The target was the DUF1842 domain-containing protein from Chitinophaga.

Target sequence: MLKTVHIEAPAHNGLFAVQMDIGVNQPGAPVLHISLSVCPDTRQLTGTGQLLANTRSHSFGITYLKGYCFSMPVTAAVEFPNVLIIMGVPYLAPRFSNAVPQPNMEIFLELDNAWKSGFCTYKYESDCAWYTVARVPAGFMEPRMLASVV

Starting minibinder sequence: NRRRYRRTLREMYDAFMPDDGFFGHHRHHDDDDYARFARFVRDILNDEDASEDVLVDALAAFVEFLRRRFARN

Computed backbone of the complex, before any changes:
Amino acid sequence: MLKTVHIEAPAHNGLFAVQMDIGVNQPGAPVLHISLSVCPDTRQLTGTGQLLANTRSHSFGITYLKGYCFSMPVTAAVEFPNVLIIMGVPYLAPRFSNAVPQPNMEIFLELDNAWKSGFCTYKYESDCAWYTVARVPAGFMEPRMLASVV
Amino acid sequence: NRRRYRRTLREMYDAFMPDDGFFGHHRHHDDDDYARFARFVRDILNDEDASEDVLVDALAAFVEFLRRRFARN
Repeated sequence: MLKTVHIEAPAHNGLFAVQMDIGVNQPGAPVLHISLSVCPDTRQLTGTGQLLANTRSHSFGITYLKGYCFSMPVTAAVEFPNVLIIMGVPYLAPRFSNAVPQPNMEIFLELDNAWKSGFCTYKYESDCAWYTVARVPAGFMEPRMLASVV
Repeated sequence: NRRRYRRTLREMYDAFMPDDGFFGHHRHHDDDDYARFARFVRDILNDEDASEDVLVDALAAFVEFLRRRFARN
């Protein structure tokens, strides 16, 4: 049994959870796992992200996420009305002089009306360079296992 | 409803278009497309008579603008 991935939408209290995998189900492709708490009253969200890459094992650290969500008007032309715009900050910011932690992830996520699936473009910083993962699926993905025994 | 759509558009504008907005920290701008789009949205927000259809189209355009900027930088 997988963890509960249902979207909770309490009519009054406002908070609900969104948990999903972002990426293509291919060996070596990066997968970004996010767990969000969404407050509809304020349209703010917080959570964590974790980037997993099978062919590149290095520091994948947990990223703290903060962002906004907007629900587009319901029209026949809008397949993914729930738009989430998210910034990520490193979980453990290195202490070096008085440096302030800088964002290391930016996420643009579009979800269907049920908040179950959609598409995502995200950027992340690794080794002092920024990488873009453009227009990959977002939703539920079977748990990955490392293919390498080494 | 026009009022709800205008509020959503305003919130998106306030979050992303000012220099100190959510992603403004790396946007200094020479960027004519950014300035032109920001003016487009601002003009719609200042038009109290903008129709529901105009507001919906502006919201869709804003999402497309953001999508492009996330993909390209």

Every structure and binding outcome here was computed from a model, not measured.

## Trial 1: F22N and V56L

The binder's loop residue F22 lay against target Y68, I85, I86 and M87, while V56 in helix 3 touched target P73. With F22N and V56L the design ranked worse, so the starting sequence remained the current lead. L56 still reached P73, but N22 found no stable partner, and binder F23 lost target I85. The loop's looser hold, including at F23, may have been responsible, though neither replacement was isolated.

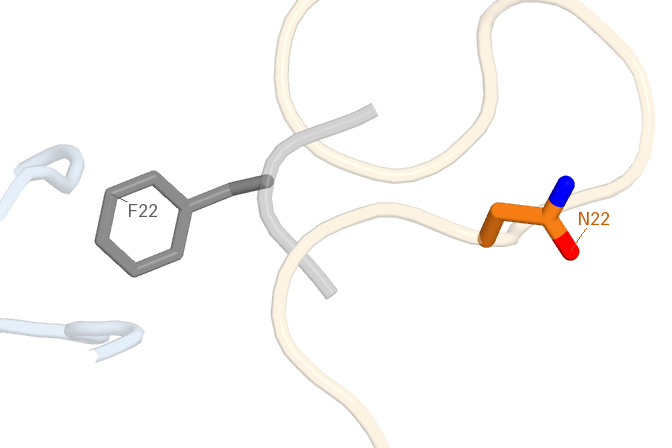
F22N, with the old binder overlaid on the new pose, the old side chain gray and the new orange; target residues, otherwise blue, are too distant to appear. The close-ups each come from a single predicted structure, whose polar contacts are dashed; the description keeps to bonds found in a majority of the models.

## Trial 2: E11S and A15V

In helix 1, E11S replaced a salt-bridge partner of target R43, and A15V enlarged a residue with no lasting contact. Predicted affinity increased, and both replacements entered the current lead. S11 rested against R43, V15 reached target Y68, and binder H25 met target P103. Valine's extra nonpolar surface plausibly suited the tyrosine ring, but either replacement could have supplied the gain.

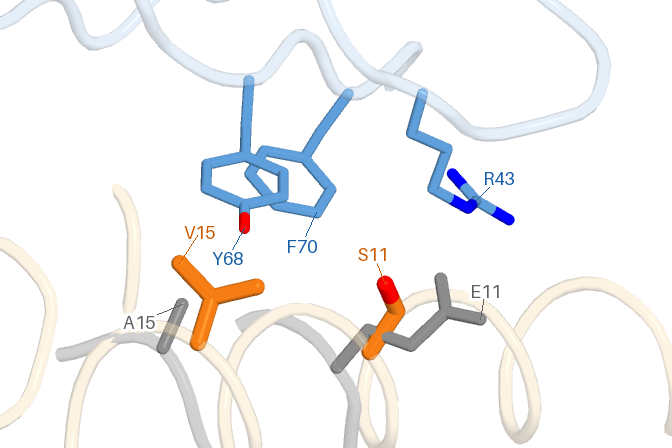
E11S and A15V with target R43, Y68 and F70.

## Trial 3: T8L

T8L replaced a helix 1 threonine that touched and hydrogen-bonded to target R43. The variant scored about level with the current lead and was not kept. L8 contacted target F70 and M72 instead, so new hydrophobic packing may have offset the lost hydrogen bond.

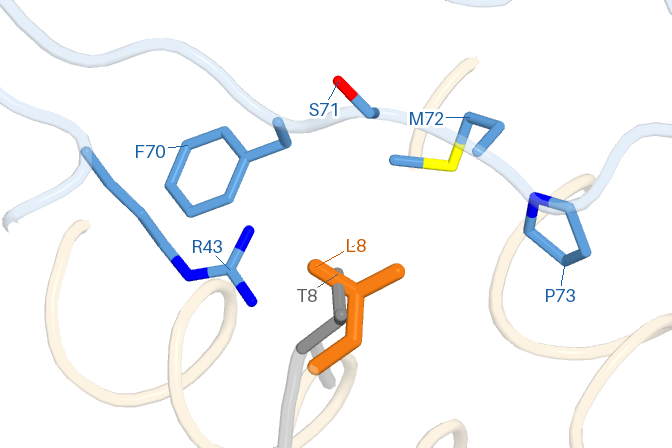
T8L with target R43, F70, S71, M72 and P73.

## Trial 4: F16N and N73S

Binder F16 in helix 1 sat against target F70 and I85, and the terminal N73 hydrogen-bonded to target T132. Together, F16N and N73S scored far below the current lead. The binder shifted, with N16 touching target Y68 and hydrogen-bonding to target Q44 and the T42 backbone, while S73 made no consistent contact. Polar bonds probably substituted poorly for a ring on a hydrophobic patch, although N73S may also have contributed.

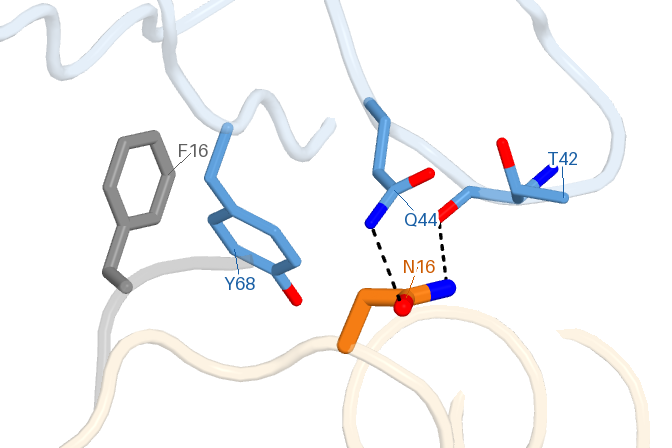
F16N with target T42, Q44 and Y68, the old binder overlaid on the new pose.

## Trial 5: F16N and F23H

F16N was next paired with F23H in the binder's loop. Both phenylalanines touched target I85, with F16 also reaching target F70 and F23 target M87. The calculation disfavored the pair. Neither new residue held a contact, and the binder moved, bringing its Y34 onto target Y68, I85 and M87. The more polar side chains seemed ill suited to this nonpolar surface.

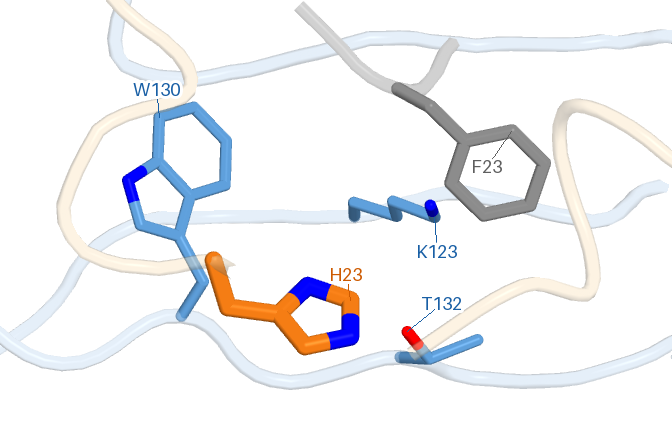
F23H with target K123, W130 and T132, the old binder overlaid on the new pose.

## Trial 6: R67D

In helix 3, R67 lay against target F108 and formed a salt bridge with target E110, close to the target's positively charged R135. Predicted affinity decreased sharply with R67D. The aspartate still touched F108, but the bridge was gone, and binder L66 lost its own contact with F108. A short, negative side chain was probably a poor partner for the acidic E110.

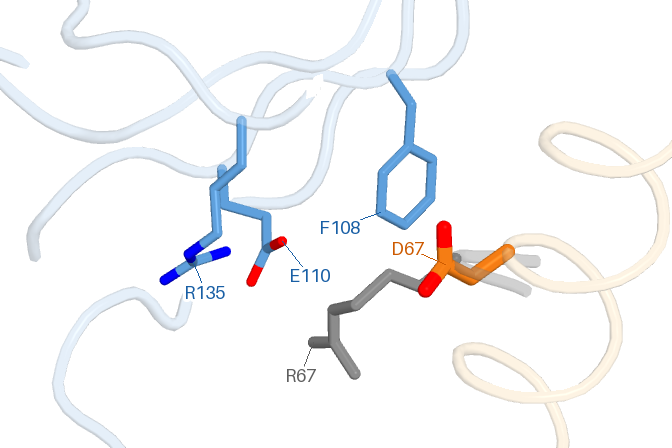
R67D with target F108, E110 and R135.

## Trial 7: S11A

S11A removed the hydroxyl from the helix 1 serine resting on target R43. The ranking hardly moved, and S11 stayed. A11 touched both R43 and target F70, suggesting that a small side chain served here with or without a hydroxyl.

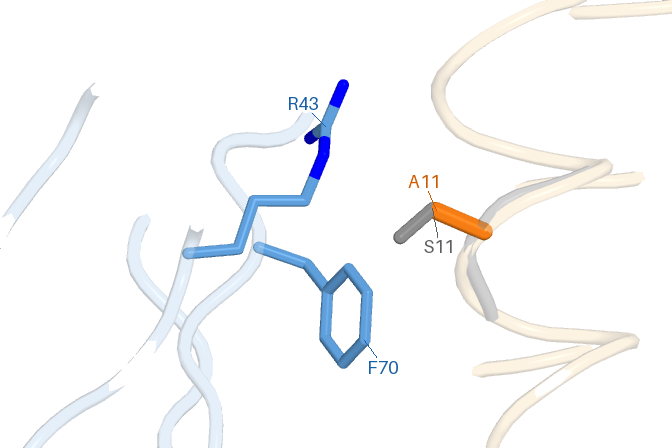
S11A with target R43 and F70.

## Trial 8: F23M

F23M put a flexible side chain in place of the loop ring that contacted target I85 and M87. Predicted affinity was essentially unchanged, and F23 was retained. M23 kept both contacts and added target E106, although binder L66 and F70 lost some packing. Hydrophobic bulk appeared to matter more here than aromaticity.

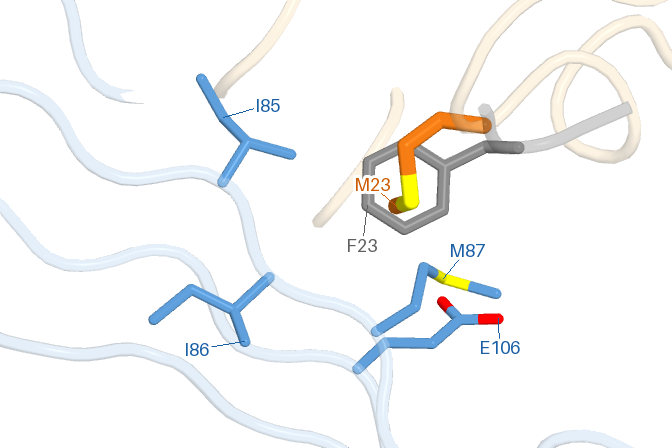
F23M with target I85, I86, M87 and E106.

## Trial 9: L59W and F70Y

On binder helix 3, L59 touched target M72 and P73, and binder F70 touched target I85, E106, I107 and F108. The design carrying L59W and F70Y ranked about even with the current lead and was set aside. W59 spread across target M72, V78, P81 and V83, while Y70 exchanged I85 for target T121. Helix 1 both gained and lost contacts, so the larger side chains apparently redistributed packing without net benefit.

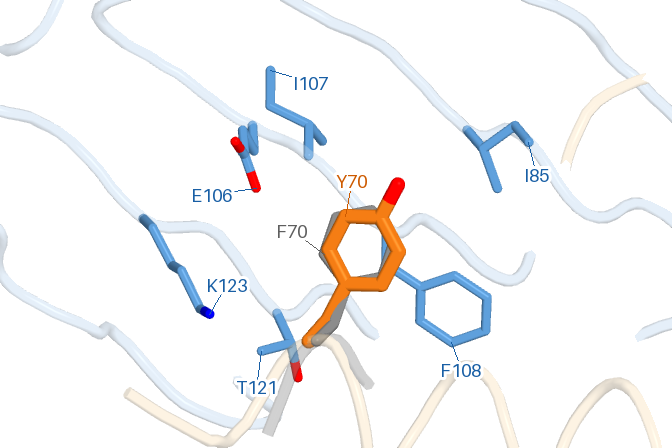
Binder F70Y with target I85, E106, I107, F108, T121 and K123.

## Trial 10: R67Q

R67Q placed a neutral amide where the helix 3 arginine met target F108 and E110. It ranked far worse than the current lead. Q67 preserved the F108 contact and hydrogen-bonded to E110, with no other contacts changing. Taken with R67D, this pointed to the positive charge and its salt bridge as arginine's likely contribution.

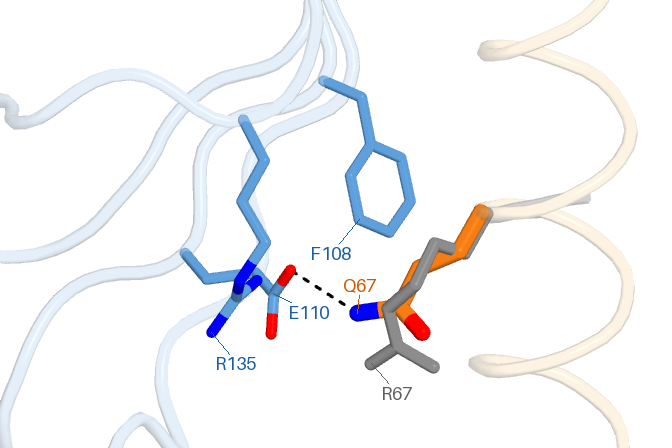
R67Q with target F108, E110 and R135.

## Trial 11: R7Y

R7Y replaced a helix 1 arginine that only grazed target R43. The calculation had no real preference, so R7 remained. Y7 settled against R43, but this added contact seemed to be worth little.

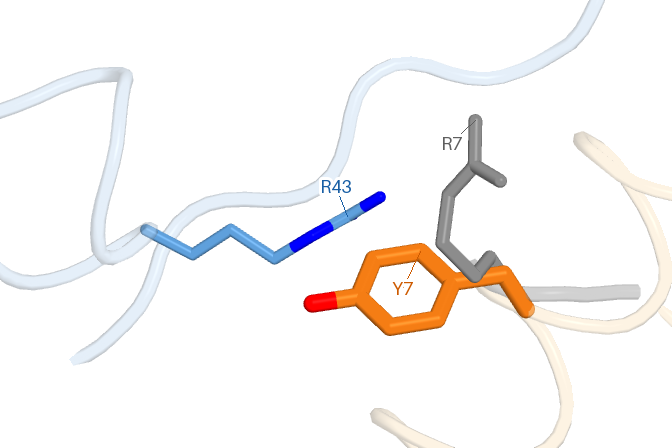
R7Y with target R43.

## Trial 12: V15Q and F16Y

V15Q and F16Y added polar groups to helix 1, where V15 touched target Y68 and F16 touched target F70 and I85. The variant scored below the current lead. Q15 stayed against Y68 and hydrogen-bonded to it, but Y16 had no persistent contact. The tyrosine hydroxyl may have been hard to accommodate on the hydrophobic patch, though a cost from V15Q could not be excluded.

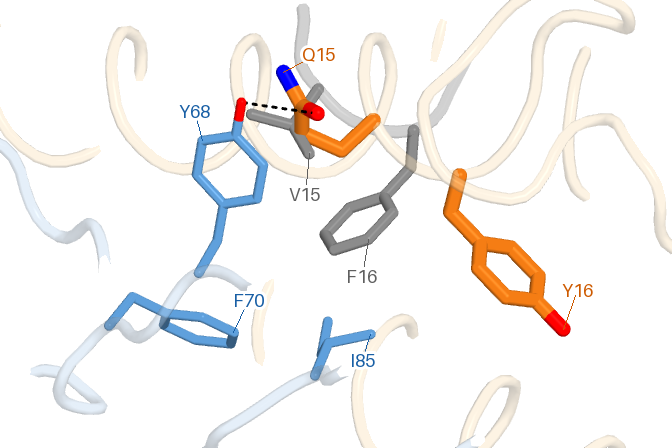
V15Q and F16Y with target Y68, F70 and I85.

## Trial 13: R7F and F23G

Binder R7 in helix 1 brushed target R43, and F23 in the loop covered target I85 and M87. Combining R7F with F23G caused a large decrease in predicted affinity. F7 leaned on R43, G23 held no contact, and binder F22 lost target I85 and I86. Since an aromatic residue at position 7 had been tolerated, the likelier cause was glycine, which removed hydrophobic bulk and may have loosened the loop.

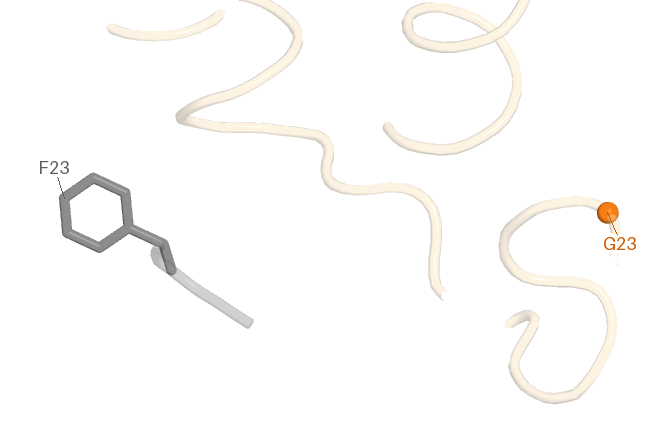
F23G, with the old binder overlaid on the new pose and no target residue near enough to draw.

## Trial 14: F16R and R67K

F16R changed the helix 1 ring lying on target F70 and I85, and R67K changed the helix 3 partner of target F108 and E110. The pair was strongly disfavored by the calculation. The binder could not be placed reliably, leaving no contacts to interpret. A charge on the hydrophobic patch was a plausible cause, and whether lysine alone could serve at position 67 stayed unresolved.

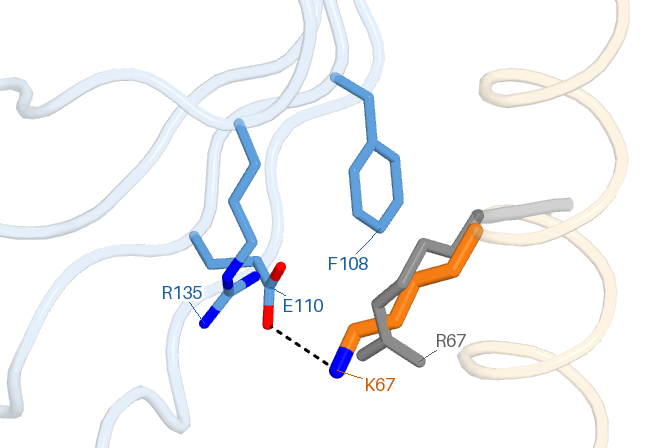
R67K with target F108, E110 and R135.

## Trial 15: V63E and R67Q

In helix 3, V63 sat on target M72 and V83, one turn from R67 and its target partners F108 and E110. With V63E and R67Q, the design scored far below the current lead. No trustworthy bound arrangement emerged. Glutamate would be expected to suit that nonpolar site poorly, but R67Q had been costly alone, so the effect of V63E was uncertain.

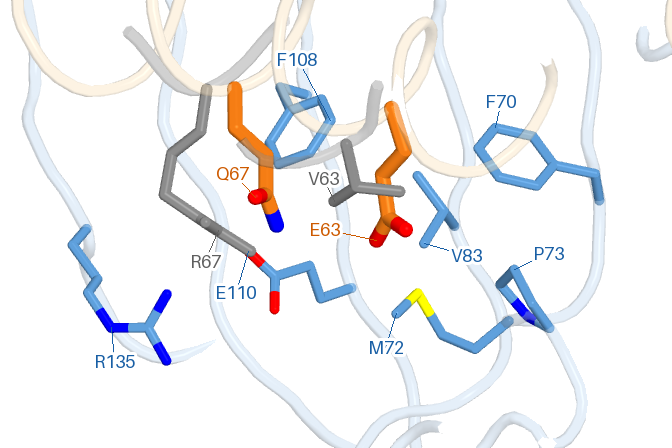
V63E and R67Q with target F70, M72, P73, V83, F108, E110 and R135.

## Trial 16: R27N

R27N removed a charge from a loop position that had no regular target contact in the current lead. Predicted affinity stayed about the same, and the replacement was dropped. N27 also lacked a partner, which probably explained the indifference.

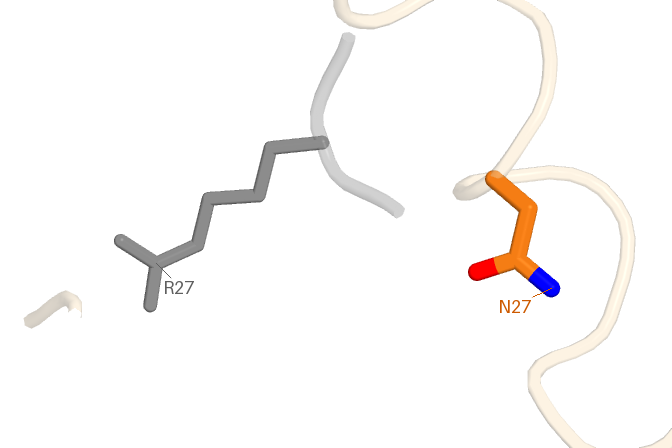
R27N, with the old binder overlaid on the new pose and no target residue close enough to show.

## Trial 17: F22P

F22P replaced the loop phenylalanine that touched target G67, Y68, I85, I86 and M87. It scored above the current lead and was adopted. P22 only skimmed Y68 and M87, but binder F23 gained Y68 and I86, and binder H25 reached target E106, while helix 1 lost some packing. Proline's restricted backbone may have positioned its neighbors better, which asparagine had not done in trial 1.

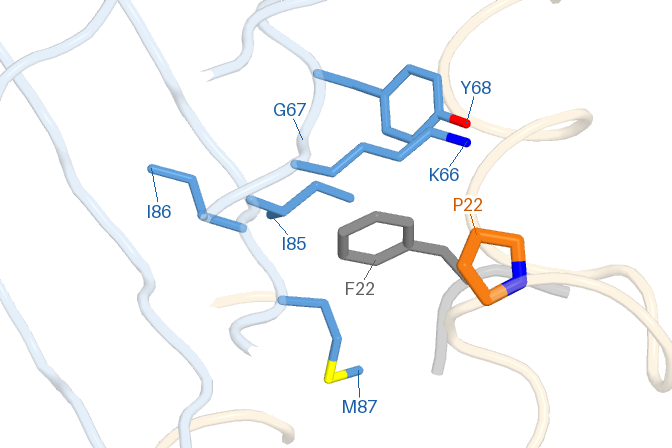
F22P with target K66, G67, Y68, I85, I86 and M87.

## What the predictions favored

The best design carried E11S, A15V and F22P. It ranked far better than the start, and its interface was modeled with confidence.

Final sequence: NRRRYRRTLRSMYDVFMPDDGPFGHHRHHDDDDYARFARFVRDILNDEDASEDVLVDALAAFVEFLRRRFARN

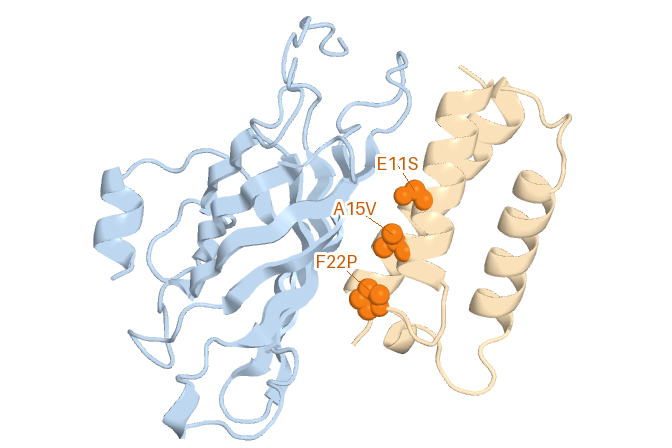
The final complex, with the target pale blue, the binder pale orange and side chains that differ from the start as orange spheres.

The predictions favored hydrophobic coverage of the target's strands. On helix 1, this meant a small residue at position 11 beside target R43, with M12, V15 and F16 covering target Y68, F70, M72 and I85. In the loop, it meant proline at 22 and a bulky nonpolar residue at 23, where methionine matched phenylalanine before F22P was introduced. Binder H25 and H26 added hydrogen bonds to target E106.

On helix 3, the nonpolar V56, L59 and V63 covered target M72, P73 and V83, while binder L66 and F70 met target F108. The clearest single preference was for arginine at 67, paired with target E110. Extra bulk at 7, 8 or 59 brought no evident gain. The calculations argued against removing the positive charge at 67 and, on the evidence of paired replacements, against polar or charged residues at 16 and histidine or glycine at 23.